Designing a Minibinder for a Thalassotalea DUF7793 Protein

A proline stands in a helix just beyond a loop with back-to-back glycines. It is the landmark of our site on a DUF7793 domain-containing protein from Thalassotalea. Every structure and ranking here is a computer prediction, and none has been confirmed by experiment.

The target, possibly a single domain of the protein: MIQNQHGCVHIECQGNIIIATLTGAFNDLGANTYAQGVEKVVESFHENKYAILVDNTKLEGGTPEAYQIVEQHNQWLNSTSLVAKAFVVRSEVTTNLIKSLSPSVNQQTTKSFNEKSEAMKWLQTLLK

The starting minibinder, 64 residues long: LLVRLGIERLRRYFHGDAVSIEPIEEEDDYIVYEIVDSKGDKYYAAMDKETGELFIAFSLDAVR

Structure prediction before any mutation:
């Protein structure tokens, strides 16, 4: 069942690109770890332009509370210097679900990719 | 009943964009739903029958 899953979050940076990897099933605790982790890095960029790559290839889903936290996170991002967000997915259905449950994503410049390297290339182009 | 409660909750989370929400599996302790949105994309949810906790995913394997 879905008990005990809260998701795994890995965050790193390459220049002004935040790379977040989400694994497993997320509850509110996992979603907060993701949101707070990304927001902390965003604050370190001050007012400089930045981009985000979210690797969702191993993401399984989440509780409604997790999606609500992600929506609040996206509302916050929309007031920052975010240039673009790339989603790395095995299927665009993953991105479409996220957009359905977090409508604030629709205010962002986003694109889905099957390969992390193509996502990085796209973001690097936009940051120039 | 519980099945109807799950459907009503899921309809609200999808902001009315769900064309259909159907129970596709019912076990002793949870119900699995298939959600189809207006674009024809399919999503899946499981609801715990005792606690009412929901999990919403993009694949059936993720809720089993």
């Amino acid at each position: 069942m879905i008990q005990n899953q809260h998701g795994c979050v890995h965050i790193e940076c390459q220049g002004n690109i935040i790379i977040a990897t989400l694994t497993g099933a997320f509850n509110d605790l996992g979603a907060n770890t993701y949101a707070q982790g990304v927001e902390k890095v965003v604050e370190s960029f001050h007012e400089n332009k930045y981009a985000i790559l979210v690797d969702n290839t191993k993401l399984e889903g989440g509780t409604p509370e997790a999606y609500q936290i992600v929506e609040q996170h996206n509302q916050w991002l929309n007031s920052t210097s975010l240039v673009a967000k790339a989603f790395v997915v095995r299927s665009e259905v993953t991105t479409n679900l996220i957009k359905s449950l977090s409508p604030s994503v629709n205010q962002q410049t986003t694109k889905s990719f099957n390969e992390k390297s193509e996502a990085m290339k796209w973001l690097q182009t936009l940051l120039k | 009943l519980l099945v109807r409660l799950g459907i009503e909750r899921l309809r609200r989370y999808f902001h009315g964009d769900a064309v259909s929400i159907e129970p596709i599996e019912e076990e002793d302790d949870y119900i699995v739903y298939e959600i189809v949105d207006s674009k024809g994309d399919k999503y899946y949810a499981a609801m715990d029958k005792e606690t009412g906790e929901l999990f919403i995913a993009f694949s059936l394997d993720a809720v089993r």

That proline is the target's P64, and the glycines are G61 and G62. The binder lays its fourth strand along this loop, while its first helix and third strand reach a helical surface bearing the target's V93, N96, L97, S100 and L101. We compare each variant with the reference, the best design so far, and every mutation is in the binder.

1. We begin with L54M, on the fourth strand, where leucine rests against the target's P64. The variant ranks higher and becomes the reference. Methionine keeps the same partner, so the contacts alone do not explain the gain, though its flexible, unbranched chain may fit the proline ring more comfortably.

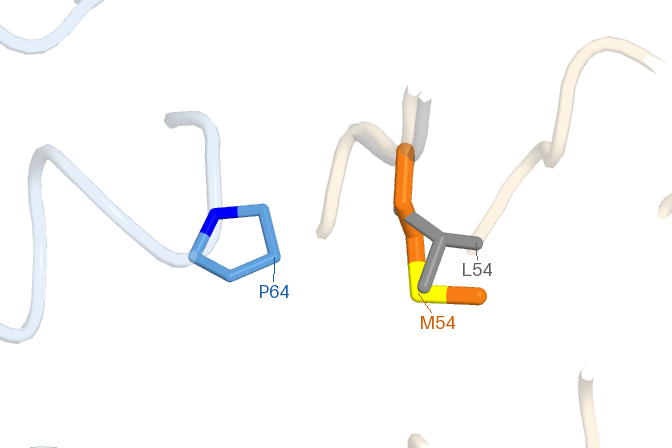
L54M beside the target's P64, with the old side chain gray, the new one orange and target residues blue. Throughout, dashed lines are the polar contacts of just the one model drawn; the description keeps to bonds found in a majority of the models.

2. On the same strand, A57N replaces an alanine that only grazes the target's E60, G61 and L97. This ranks far lower, and no reliable binding pose emerges. A larger, polar amide probably has trouble fitting so close to the glycine loop.

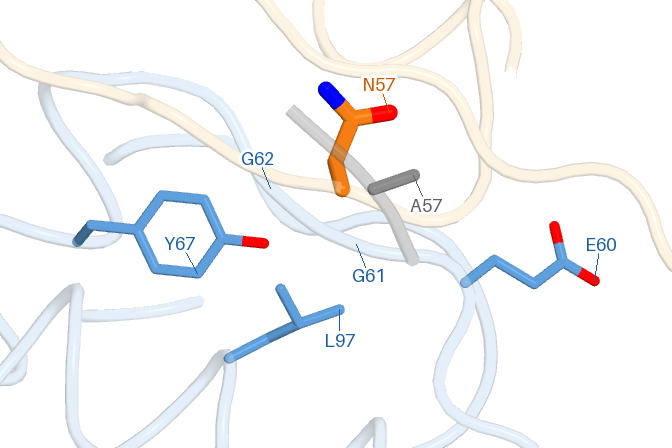
A57N with the target's E60, G61, G62, Y67 and L97.

3. Now take D41Q, I56T and A62R together. The binder's D41 hydrogen-bonds to the target's N96, and A62 brushes E60. I56 pairs backbone to backbone with the target's G62, makes a backbone hydrogen bond to Y67, and packs against L97 and L101. The variant ranks far lower, with its placement uncertain. Threonine may cover those leucines poorly, but the three mutations cannot be separated.

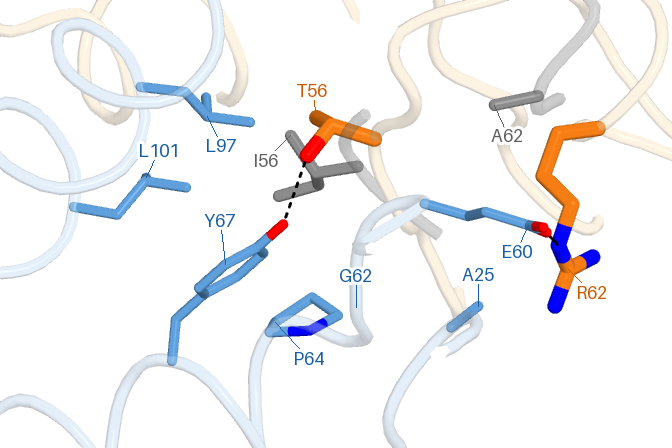
I56T and A62R with target residues including E60, G62, Y67, L97 and L101.

4. Next come E53S, M54I and F58L. E53 skims the target's I2, M54 meets P64, and F58, in the loop after the strand, spreads across L59, E60, V93, T94 and L97. The ranking is much lower, and the complex has no dependable arrangement. Both hydrophobic replacements stay hydrophobic, so shape could be the problem, although the serine may also contribute.

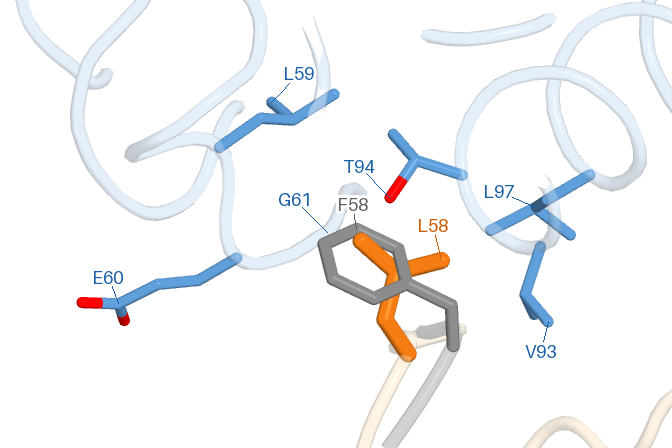
F58L with the target's L59, E60, G61, V93, T94 and L97.

5. S20R changes a serine on the first strand that has no lasting contact with the target. The ranking is essentially unchanged, so we keep the reference. Arginine finds no steady partner either, which presumably explains why its size and charge matter so little.

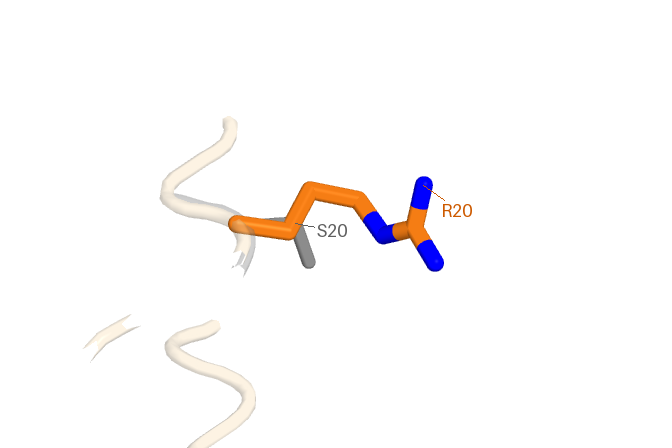
S20R, with no target residue near enough to draw.

6. Consider H15F, M47V and R64F. The binder's H15, just past the first helix, leans on the target's P103, while the other two make no steady contact. Together they rank far lower. F15 now meets the target's L97, and the binder's F14 leaves L97 and S100 for P64. The binder's Y43 loses N96, while F58 gains a backbone bond to E60 and contact with G61. This suggests a shift into a less favorable seating, though we cannot pin it on one mutation.

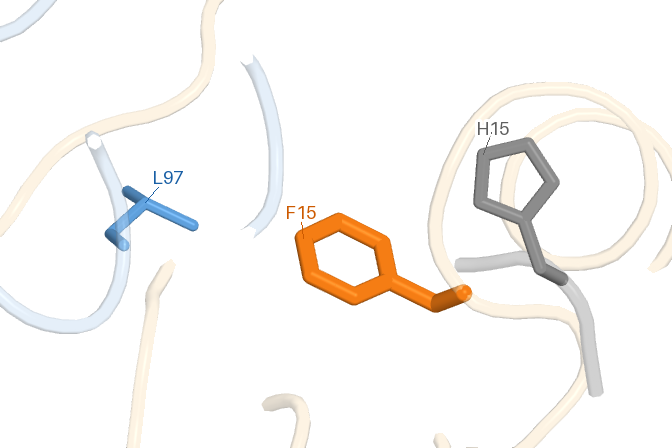
H15F and the target's L97, with the old binder laid onto the new pose.

7. Here we combine D41S, M54Y and I56Q, at the residues that meet the target's N96, its P64, and its glycine loop and leucines, respectively. Again the variant ranks far lower, and no trustworthy pose appears. Glutamine beside leucines and a bulky ring beside the proline are both plausible liabilities, as is shortening the side chain that reached N96.

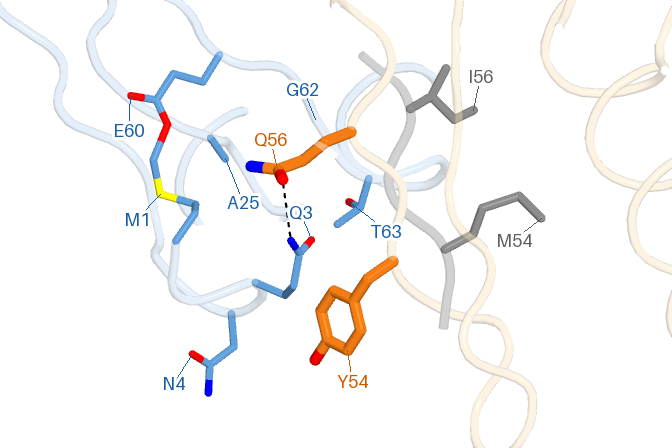
I56Q and M54Y with target residues including M1, A25, E60, G62 and T63.

8. F14Y adds just a hydroxyl to the ring on the first helix that covers the target's L97, S100 and L101. The result ranks far lower. Tyrosine keeps those partners. Elsewhere the binder's Y43 loses N96, D17 gains a hydrogen bond to S100, and I56 and F58 add packing on Y67 and G61. These changes do not clearly account for the drop, but a polar group may be costly to bury on this largely hydrophobic patch.

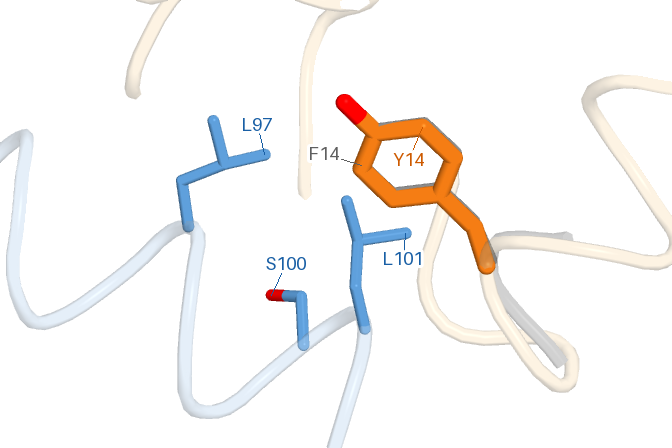
F14Y with the target's L97, S100 and L101.

9. We turn to V3I, P23A and F58P. The binder's V3 and P23 have no steady target contact, whereas F58 lies across both the L59–E60 loop and the neighboring helix. This variant ranks far higher, and all three mutations join L54M in the new reference. Proline keeps the target's V93, T94 and L97 and gives up L59 and E60, while I3 and A23 remain out of contact. Its compact ring may stiffen the binder's loop in a useful shape, but the other two could help through the fold, so the credit stays shared.

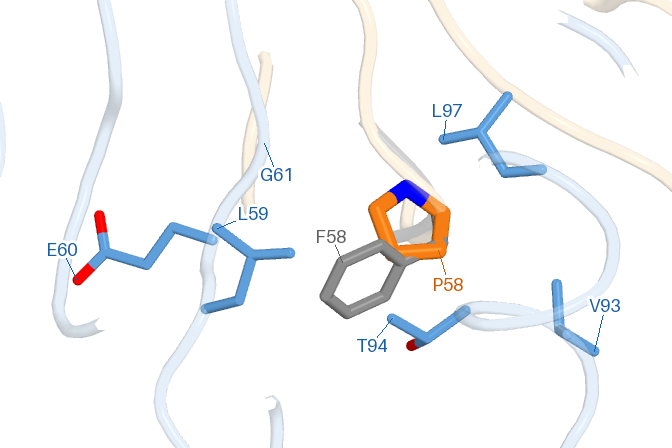
F58P with the target's L59, E60, G61, V93, T94 and L97.

10. F14E, Y43F and A62P alter the ring over the target's leucines, the third-strand tyrosine against V93, N96 and L97, and the alanine near E60. They rank far below the new reference. Glutamate scarcely reaches S100 and L101, F43 meets L97 and S100, and P62 rests on E60. The binder's I56 loses L97, although H15 gains L101 and K39 bonds to N96. A charge on the leucine patch is a likely culprit, in keeping with F14Y.

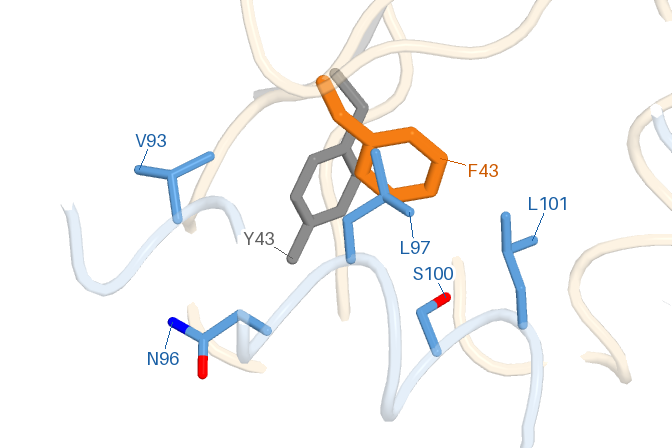
Y43F with the target's V93, N96, L97, S100 and L101.

11. F14Y, Y43L and I56Y change residues that all touch the target's L97. A far lower ranking follows, without a credible pose. F14Y was already costly alone in an earlier reference, so we cannot tell what the others add, though tyrosine may crowd position 56.

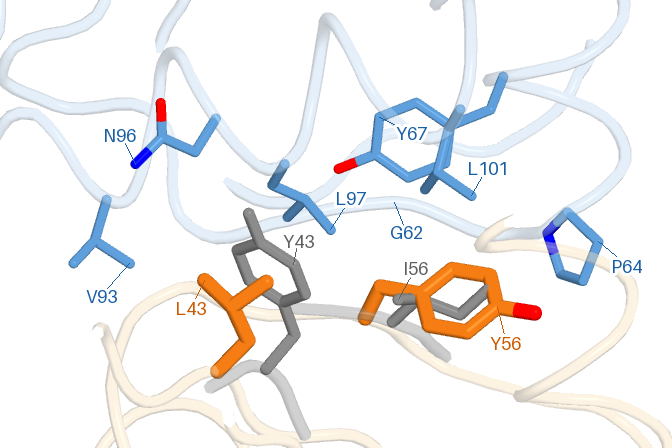
I56Y and Y43L with target residues including G62, Y67, V93, L97 and L101.

12. R4Q and E34R change residues with no steady target contact, and Y43A removes the ring lying on V93, N96 and L97. The variant ranks about level with the reference, which stays. Alanine retains only L97, and the binder's P58 loses V93 and T94. Meanwhile H15 packs against the target's L101 and bonds to its backbone, and D17 bonds to S100. Those gains may offset the losses, so the tyrosine seems dispensable in this combination.

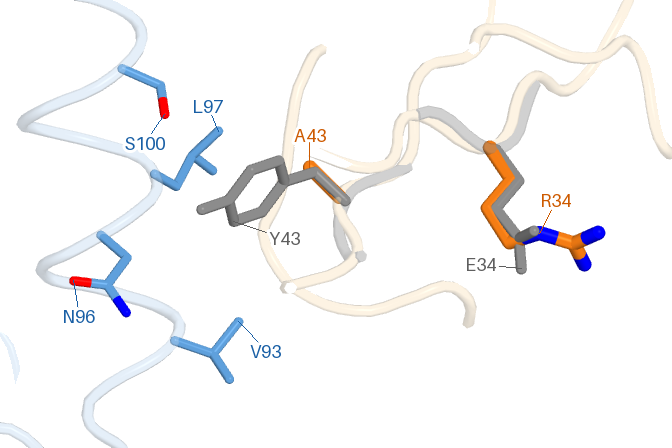
Y43A and E34R with the target's V93, N96, L97 and S100.

13. Now D37M, I56E and R64Y. The binder's D37 is barely in reach of the target's S100, I56 sits against L97 and L101, and R64 has no steady partner. This set ranks far lower and yields no convincing pose. Burying a carboxylate against leucines is the most obvious suspect, though it is not tested alone.

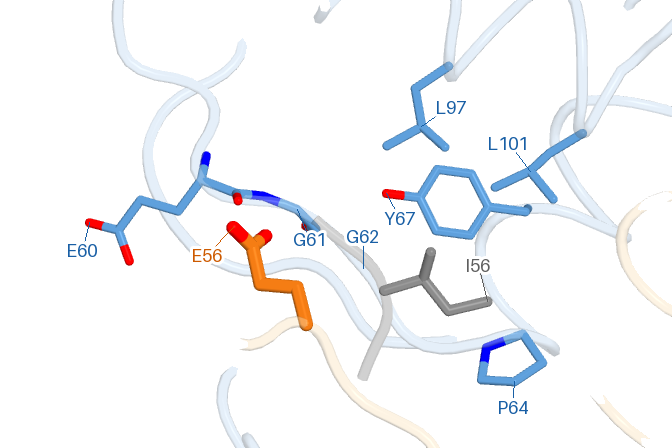
I56E, with the variant laid onto the earlier design's pose, near target residues including G62, Y67, L97 and L101.

14. Y13L, Y43A and I56L modify the first-helix tyrosine on the target's P64, the tyrosine over V93, N96 and L97, and the strand's isoleucine on L97 and L101. The outcome is a much lower rank. L13 still meets P64, and A43 meets L97. L56 preserves the backbone bonds and L101, but trades L97 for packing on P64 and Y67. The binder's H15 and D37 gain hydrogen bonds to the target's L101 and S100. Since Y43A was tolerated in other company, suspicion falls on the lost ring at 13 or the altered branching at 56.

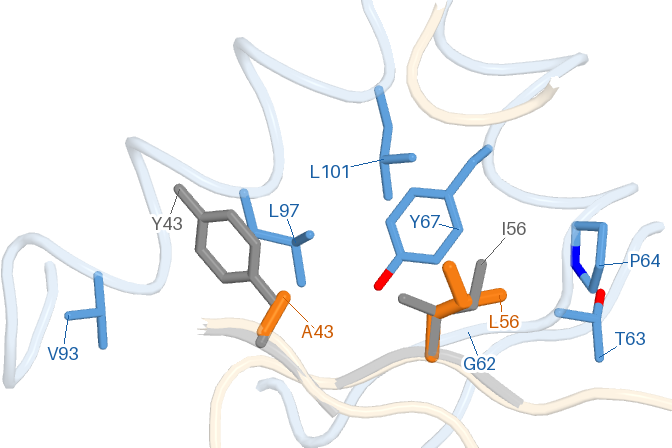
I56L and Y43A with target residues including G62, P64, Y67, L97 and L101.

15. Take A46V, F55L and P58N. The binder's A46 has no steady contact, F55 covers the target's A25, G61 and G62, and P58 meets V93, T94 and L97. These rank far lower. V46 stays out of contact, leucine keeps only G62, and asparagine retains V93 and T94, hydrogen-bonding to the latter. Positions 56 and 58 both lose L97. The new bond apparently cannot repay the lost packing, and a flat ring probably suits the exposed glycine backbone better than leucine does.

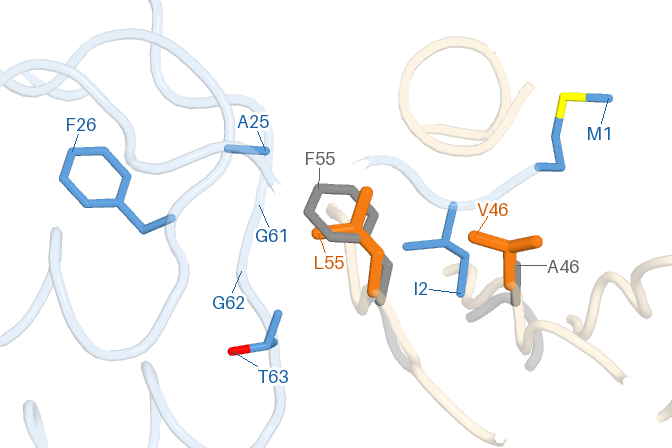
F55L and A46V with target residues including A25, G61, G62 and T63.

16. Y43D and F55N replace the rings on the target's V93–L97 surface and glycine loop, while R64V changes a residue without a steady partner. The variant ranks far lower, and its pose is unresolved. Small polar groups likely cover these surfaces poorly, though their individual costs are unknown.

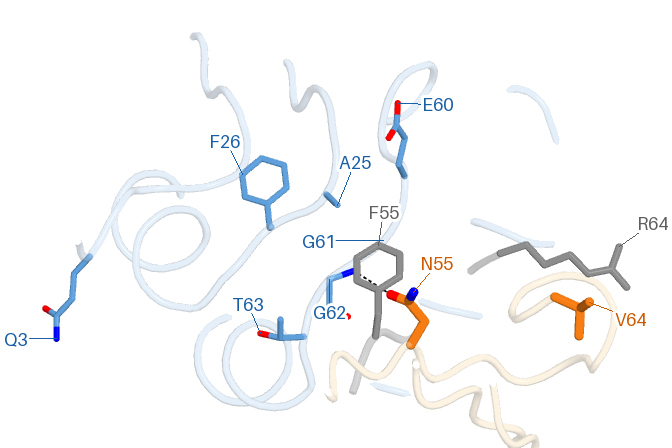
F55N and R64V with target residues including A25, E60, G61 and G62.

The best design is therefore variant 9, carrying V3I, P23A, L54M and F58P. It ranks far higher than the start, and its interface is predicted with confidence.

Its sequence: LLIRLGIERLRRYFHGDAVSIEAIEEEDDYIVYEIVDSKGDKYYAAMDKETGEMFIAPSLDAVR

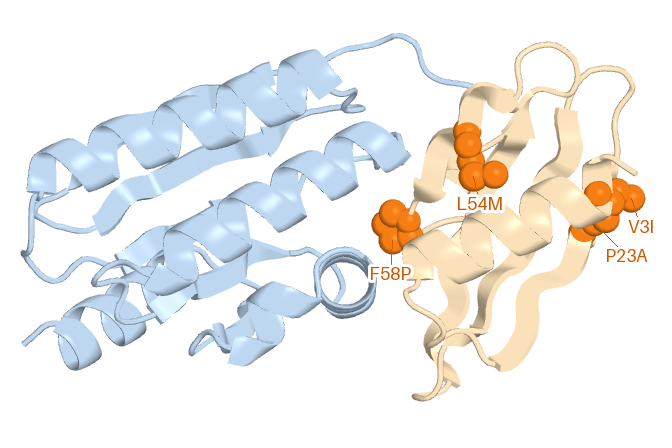
The final complex, target pale blue and binder pale orange, with side chains that differ from the start as orange spheres.

So what does this target want? The predictions favor a strand that bonds through the backbone of binder position 56 to the target's G62 and Y67, with isoleucine there facing L97 and L101. Beside it they favor methionine at 54 against P64, phenylalanine at 55 over the glycines, a small alanine at 57, and proline at 58 against V93, T94 and L97. From the first helix, F14 covers the leucines and Y13 meets P64, with H15 nearby on P103. The binder's D41 bonds to N96, though its importance is untested alone, and Y43 appears more negotiable.

The clearest things to avoid, each shown by a single mutation, are a hydroxyl on the ring at 14 and asparagine at 57. Combined mutations also argue against a charge at 14 and against replacing F55 or I56. Above all, the predictions favor closely fitted nonpolar side chains over the target's leucines, with its glycine loop paired to the binder's strand.